# Reading a minibinder interface on a phage chaperone-like protein

A tryptophan in a loop near the target's C-terminus was the most distinctive residue of this site, which also took in a helix and an acidic loop. The target was a phage tail assembly chaperone-like domain-containing protein, possibly a single domain of it, and the binder was a three-helix minibinder of 80 residues. Every structure and binding effect described here was computed, and none was measured.

Target sequence: MNYAIINGTNVTDTGTLQKLFPTTCFSSAGANADFLTENNVVELVQTLDYTTPTQKLTTVSPYYVQSENKAYNVRVDSTTSDEQAYITNLEWSNVRAARNSILEKTDWRASTDRTLSDAWRDYRQALRDVPSQPDPFNITWPTEPS

Starting binder: SEEEQLMQQNEEEYEKVLEQIEELEKQGDREKQRELIRRHIDKLFTIKQQVAGDPEYAELYVQALSQIVQLKKRYAKVLQ

Here is the predicted structure of the unmutated complex.
């Protein structure tokens, strides 16, 4: 988990507790609230809700929000049509790569010296059909036969 | 293999999250349901990004993506 050190209204450093306080021993539960307050340490928020591909997270220089007592290094931005196409095409490329790897791992079941069961034939066909689905961010993956 | 171990750990954690969602549903606590679902989706998205395009981890990628899709369906239902 990452934190930010605050001086007045400014973020002066960010990182894990170990990076920020290299000579301090922390329990597995991390630092308590008194330690964080005494050292002007707050949570660093590194993610926000956004809807791909019409929005994206943009990394920004860390900033402090006093009313929340939190720091942020992210912002949600709208995407352009070109960015939406790029994000969507990248997702399809990753989906196809995973599908191809799984087909390759199961190719031995379809070799000419073996009998391919109906279940494995249907599974492999469903894998081939994965890129025919309309939305790479909401793929229905076939279930591997038992 | 390292992939098989990670997939088992991820499946066990996913099953625990599903149980927690069902318990919160029985309690009628929709806000905690939404928070729990969103938090686990963020974790799965991190796994997906870490293994995307790596043929050694293709099955873990698919597992994470499939779990994200299922949780998004639950999230939409809880918003209603």

At the start, the binder's third helix laid A58, Y61, V62, L65 and V69 across target residues N94, A98, I102, N138 and the tryptophan, W141. Binder E3 and K48 formed salt bridges with target K105 and E91, respectively. At each step, a script made replacements in the best design so far, called the parent sequence.

## Step 1: S66W and K72H

Together, S66W and K72H were predicted to weaken binding greatly. In helix 3, S66 had only grazed target W141, and K72 target F137. The variant could not be placed reliably on the target. A bulky tryptophan may have crowded the loop, but the two replacements were not separated.

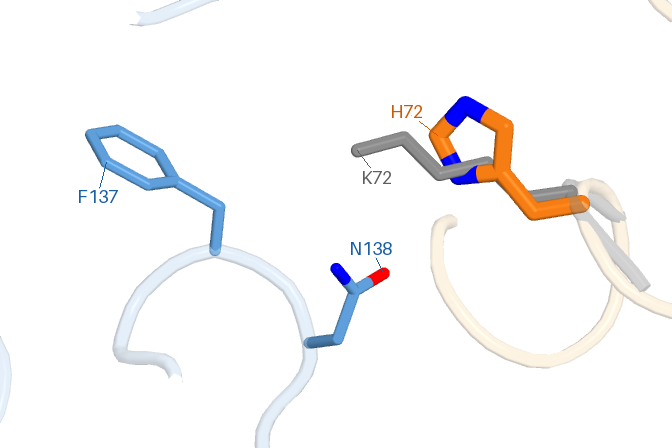
K72H is shown near target F137 and N138, with the old side chain gray, the new one orange and target residues blue. The close-ups each come from a single predicted structure, whose polar contacts are dashed; the discussion ignores those that don't recur across predictions.

## Step 2: P55I and A58N

Put simply, P55I with A58N made the modelled binder stick much less tightly. Loop residue P55 had brushed target S101 and K105, while A58 in helix 3 rested against target A98. No dependable complex emerged. Losing proline's rigidity or pushing an amide into a close nonpolar contact could each have been responsible.

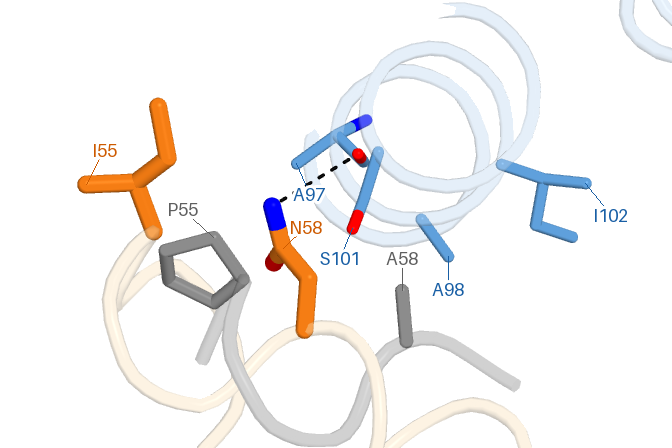
A58N and P55I are shown with target A97, A98, S101 and I102.

## Step 3: R39N and Y75K

The R39N and Y75K pair seemed to help predicted binding. Position 39 in helix 2 had no lasting target contact before or after. In helix 3, Y75 had none either, but K75 formed a salt bridge with target D49, and binder R38 shifted its packing from D49 to target T47. The new charge pair was a plausible cause, though untested alone. Both replacements entered the parent sequence.

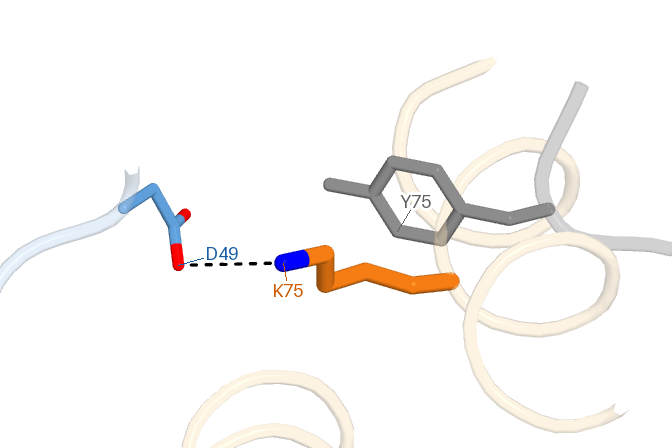
Y75K is shown beside target D49.

## Step 4: Y61Q

Relative to the parent sequence, Y61Q was computed to be highly detrimental to binding. This helix 3 tyrosine had hydrogen-bonded to target E91 while lying against target N94 and A98. With glutamine, the binding arrangement became uncertain. Glutamine can donate a hydrogen bond too, so the ring's broad surface and reach probably mattered.

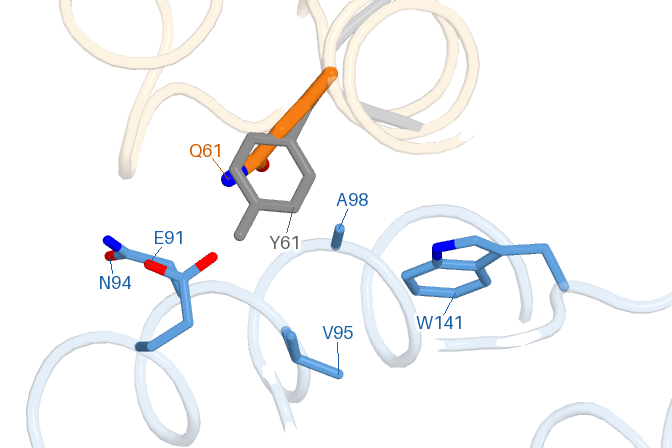
Y61Q is shown with target E91, N94, V95, A98 and W141.

## Step 5: G53Y

Applied to this binder, G53Y was predicted to be very damaging, and Y53 was discarded. The glycine, in the loop before helix 3, had lightly touched target N94 and A97. The variant had no well-defined position on the target. Tyrosine may have lacked room, or the turn may have needed backbone angles that favor glycine.

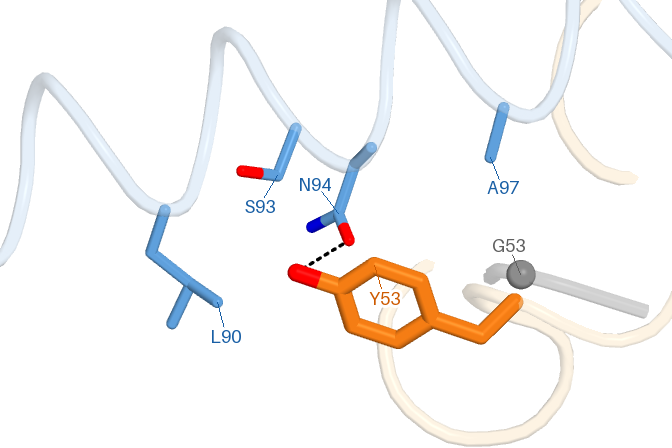
G53Y is shown with target L90, S93, N94 and A97.

## Step 6: K48H

The calculations suggested that K48H weakened binding sharply. In helix 2, the lysine's salt bridge with target E91 became a histidine hydrogen bond, and binder L65 lost its packing against target W141. Histidine is shorter and mostly uncharged at neutral pH, so it was probably a poorer partner for the glutamate.

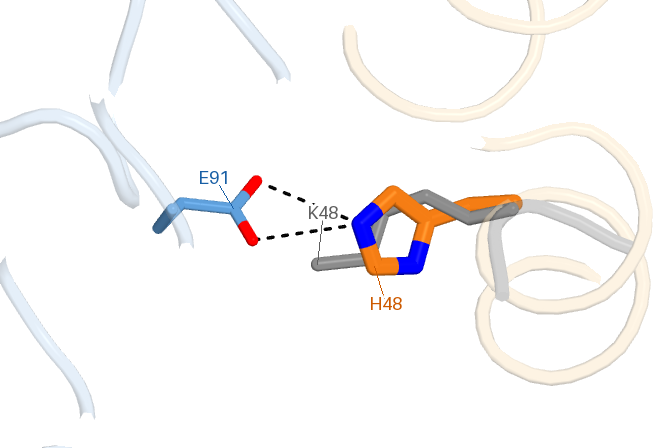
K48H is shown beside target E91.

## Step 7: R38D and Y61L

In short, R38D with Y61L left the binder holding on far less tightly in the model. R38 in helix 2 had lain against target T47 and formed a salt bridge with D49; Y61 had engaged target E91, N94 and A98. No trustworthy complex was found. Aspartate risked repelling D49, and leucine lacked both ring and hydroxyl, so either could have hurt.

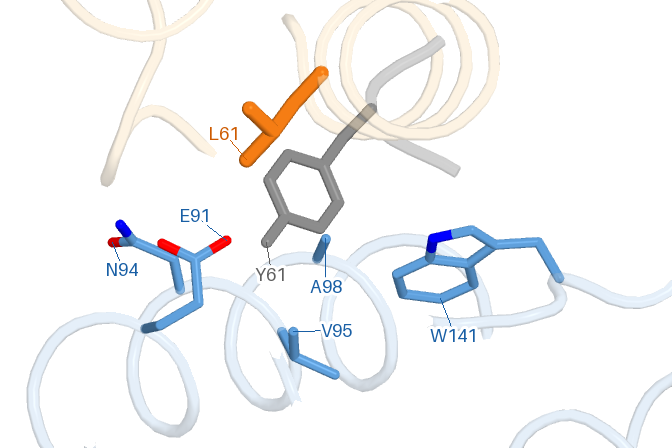
Y61L is shown with target E91, N94, V95, A98 and W141.

## Step 8: A58I

The A58I replacement appeared to hurt predicted binding badly. The alanine's methyl group had met target A98, whereas the isoleucine variant found no convincing fit. Because isoleucine is also nonpolar and was introduced alone, size was the likeliest problem. Where two helices meet alanine to alanine, a larger side chain can hold them apart.

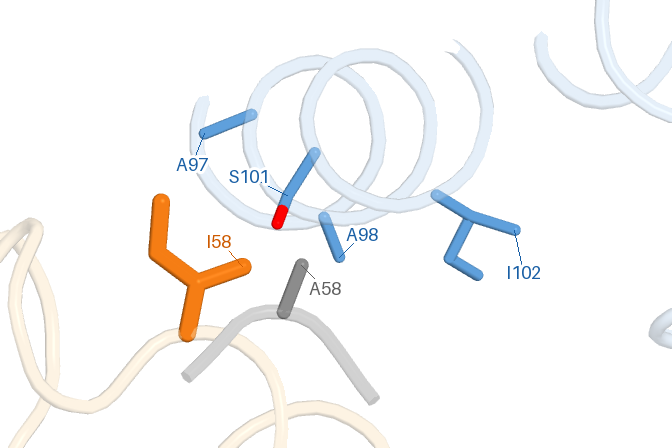
A58I is shown with target A97, A98, S101 and I102.

## Step 9: Q5R and D42A

Compared with the parent sequence, Q5R with D42A was expected to benefit binding. Position 5 in helix 1 made no persistent target contact in either form. In helix 2, D42 had hydrogen-bonded to target T47, and A42 packed against it instead. Both replacements made the binder less negative, perhaps suiting this acidic site, and alanine also favors helices. Neither was isolated, and both were carried forward.

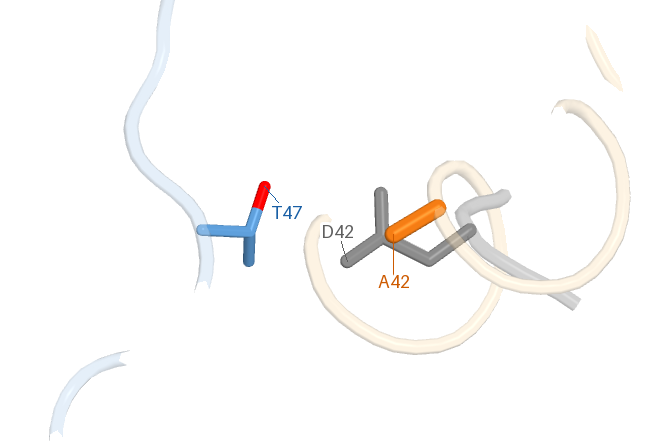
D42A is shown beside target T47.

## Step 10: P55L

In this binder, P55L was predicted to be detrimental. The proline had only skimmed target S101 and K105, while leucine packed against S101 and added a backbone hydrogen bond to it. These gains did not explain the result. Proline may have been useful for holding the loop in shape at the entrance to helix 3.

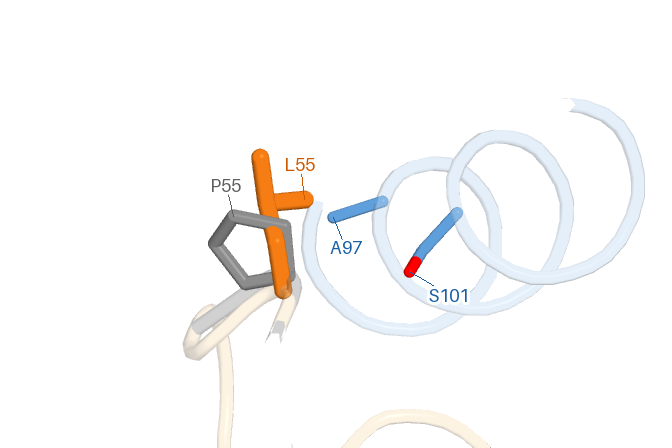
P55L is shown with target A97 and S101.

## Step 11: P55W and A58V

The modelling indicated that P55W and A58V together weakened binding severely. The light touch of P55 on target S101 and K105, and the close fit of A58 on target A98, gave way to an unresolved arrangement. Each position had already fared poorly with a single replacement, so both may have contributed.

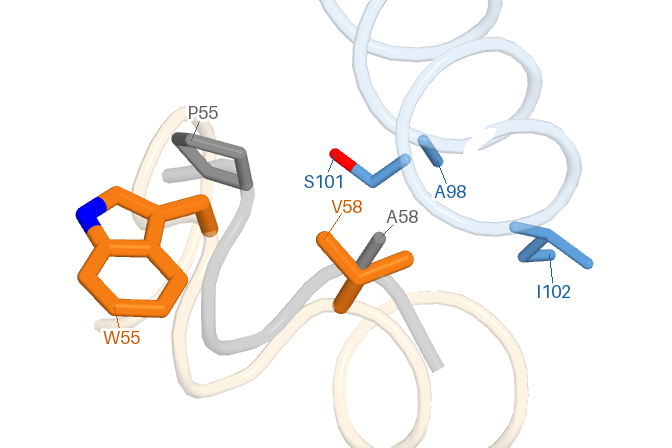
A58V and P55W are shown with target A98, S101 and I102.

## Step 12: R38K

Put plainly, R38K made the binder stick less tightly in the prediction. Arginine had packed against target T47 and L48 and paired with D49, but lysine merely lay against D49. Elsewhere, binder F45 gained packing on target Y50, and an unfavorable approach of binder E35 to target E43 disappeared, without rescuing the variant. Arginine's longer reach and flat guanidinium group apparently offered more than charge alone.

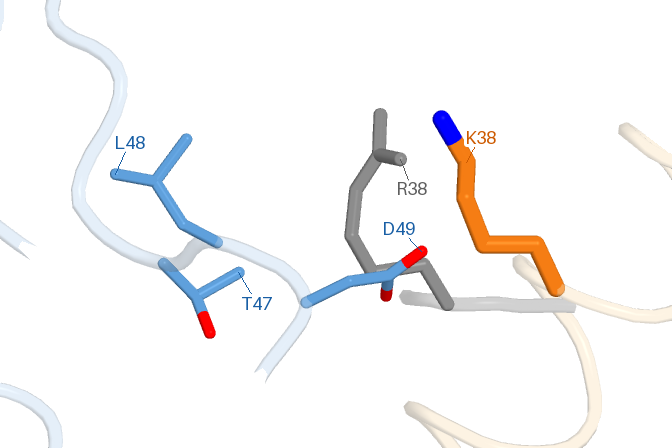
R38K is shown with target T47, L48 and D49.

## Step 13: R38L and V62Q

The combination of R38L and V62Q seemed to do great harm to computed binding. R38 had engaged target T47, L48 and D49, and V62 in helix 3 had nestled against target I102 and W141. The new complex could not be modelled with assurance. One replacement removed a charge beside an acid and the other put a polar group in a hydrophobic patch, leaving two plausible causes.

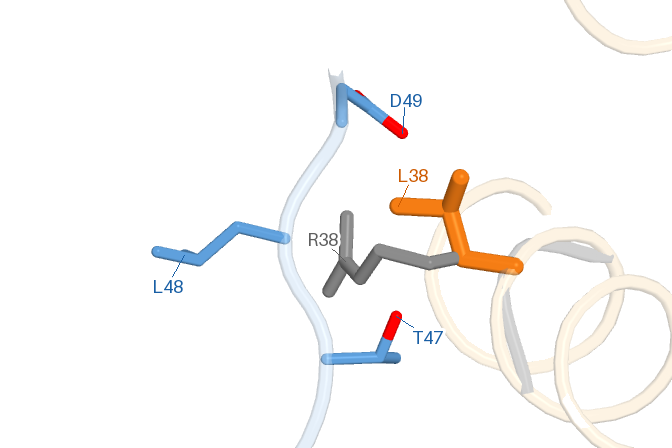
R38L is shown with target T47, L48 and D49.

## Step 14: E3Y and N39L

Against the parent sequence, E3Y with N39L was predicted to be strongly detrimental. E3 in helix 1 had formed a salt bridge with target K105, and N39 had just reached target T47. Neither new side chain kept a stable target contact. The lost bridge was the more obvious suspect, although the pairing left that unproven.

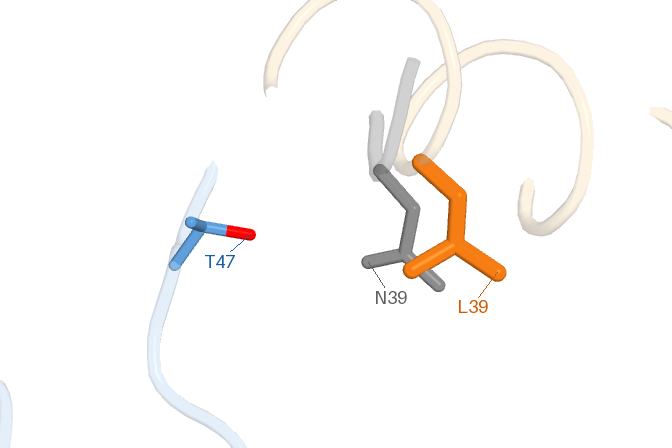
N39L is shown beside target T47.

## Step 15: E3D and L65G

Applied together, E3D and L65G were expected to impair binding heavily. E3 had paired with target K105, and L65 in helix 3 had packed against target I139 and W141. The variant settled into no reliable orientation. Aspartate may have been too short for the bridge, or glycine may have loosened the helix.

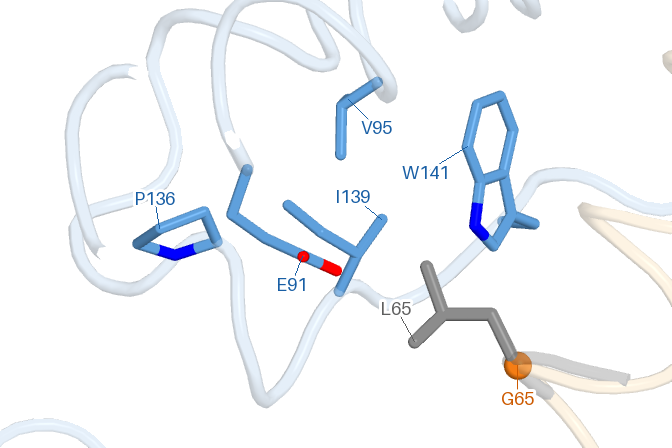
L65G is shown with target E91, V95, P136, I139 and W141.

## Step 16: E56D and Y61K

The prediction was that E56D with Y61K weakened binding considerably. Loop residue E56 had made only glancing contact with target K105, while Y61 covered target N94 and A98. The variant's placement was doubtful. Lysine could in principle pair with nearby target E91, but it offered no ring. This agreed with Y61Q, though E56D may have contributed.

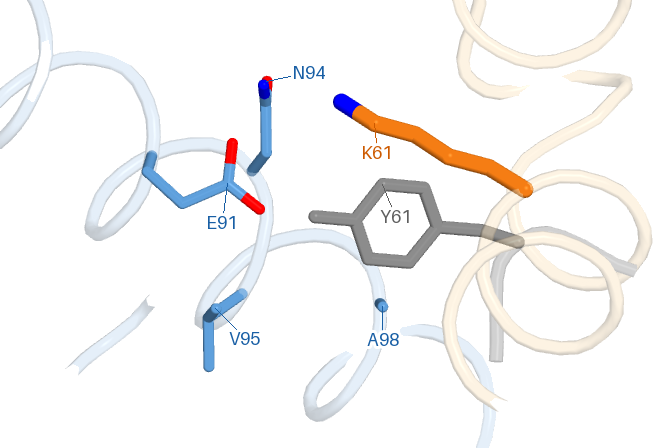
Y61K is shown with target E91, N94, V95 and A98.

## Step 17: A58W and K75Y

Simply stated, A58W with K75Y gave a much looser predicted grip. A58 had sat against target A98, and K75 had bridged to target D49. No credible complex remained. Tryptophan was probably too large where even isoleucine had fared badly, while restoring tyrosine removed the charge added in step 3.

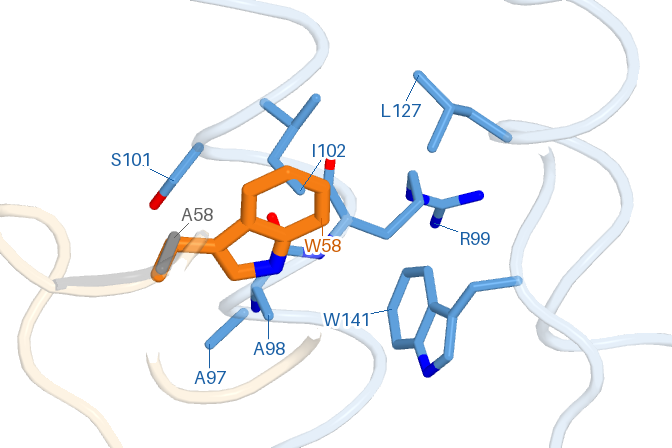
A58W is shown with target A97, A98, R99, S101, I102, L127 and W141.

## Step 18: E3D and V62I

The E3D and V62I pair seemed to hurt modelled binding a great deal. The salt bridge from E3 to target K105 dwindled to a faint touch with aspartate. I62 kept valine's packing against target I102 and W141 and also reached A98. The shortened acid may have cost the bridge, but crowding by isoleucine could not be excluded.

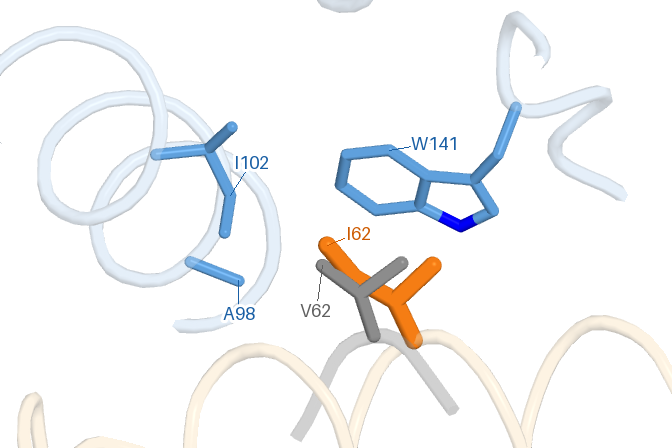
V62I is shown with target A98, I102 and W141.

## Step 19: L65S

Relative to the parent sequence, L65S was predicted to benefit binding, and it was kept. Leucine had packed against target I139 and W141, whereas serine scarcely touched W141. The contacts did not explain the gain, though a smaller side chain may have let helix 3 settle more comfortably. The result also cautioned against blaming lost leucine packing for the outcomes of steps 6 and 15.

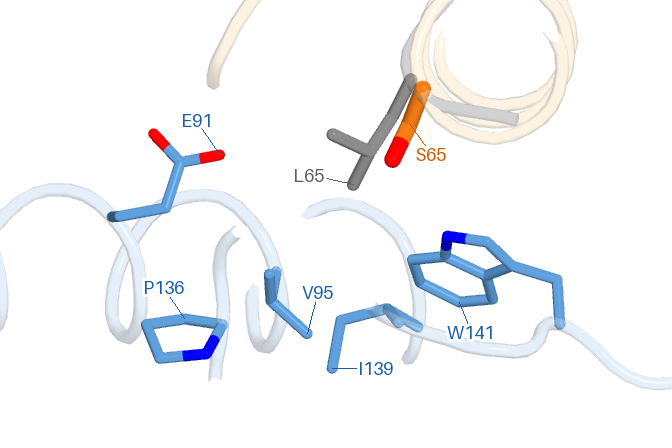
L65S is shown with target E91, V95, P136, I139 and W141.

## What the predictions favor at this site

The best design carried Q5R, R39N, D42A, L65S and Y75K. Its predicted binding was far better than that of the starting binder, and its interface was modelled with confidence.

Final binder: SEEERLMQQNEEEYEKVLEQIEELEKQGDREKQRELIRNHIAKLFTIKQQVAGDPEYAELYVQASSQIVQLKKRKAKVLQ

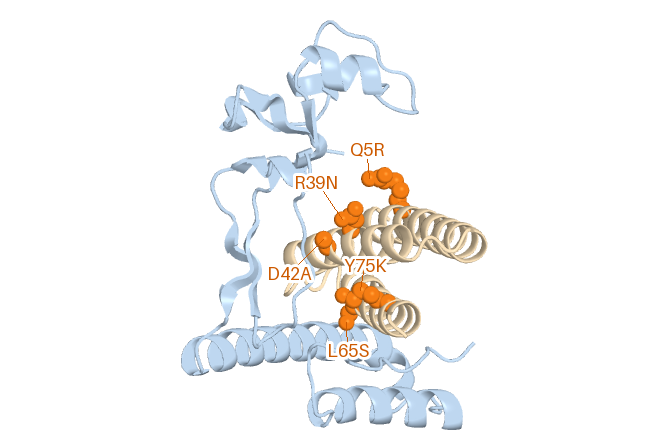
The whole final complex is shown with the target pale blue, the binder pale orange and the side chains that differ from the start as orange spheres.

Along the target helix, the predictions favored a close fit: tyrosine at binder position 61 against N94 and A98, its hydroxyl reaching E91, and small alanine at 58 opposite A98. In the binder's preceding loop, they favored G53 and P55. Beside target W141, serine was preferred to leucine at binder position 65, while valine at 62 provided nonpolar packing, although it was never changed alone.

Around this core, the predictions favored long side chains of complementary charge: binder K48 for target E91, and binder R38 for target D49. Binder K75 facing D49, A42 against target T47 and E3 facing target K105 were also supported, but only by paired replacements.

The changes to avoid were added bulk at binder positions 53 and 58, loss of the proline at 55 or the tyrosine at 61, and shortening or neutralizing the salt-bridging side chains. Extra contacts alone were no guarantee of better predicted binding.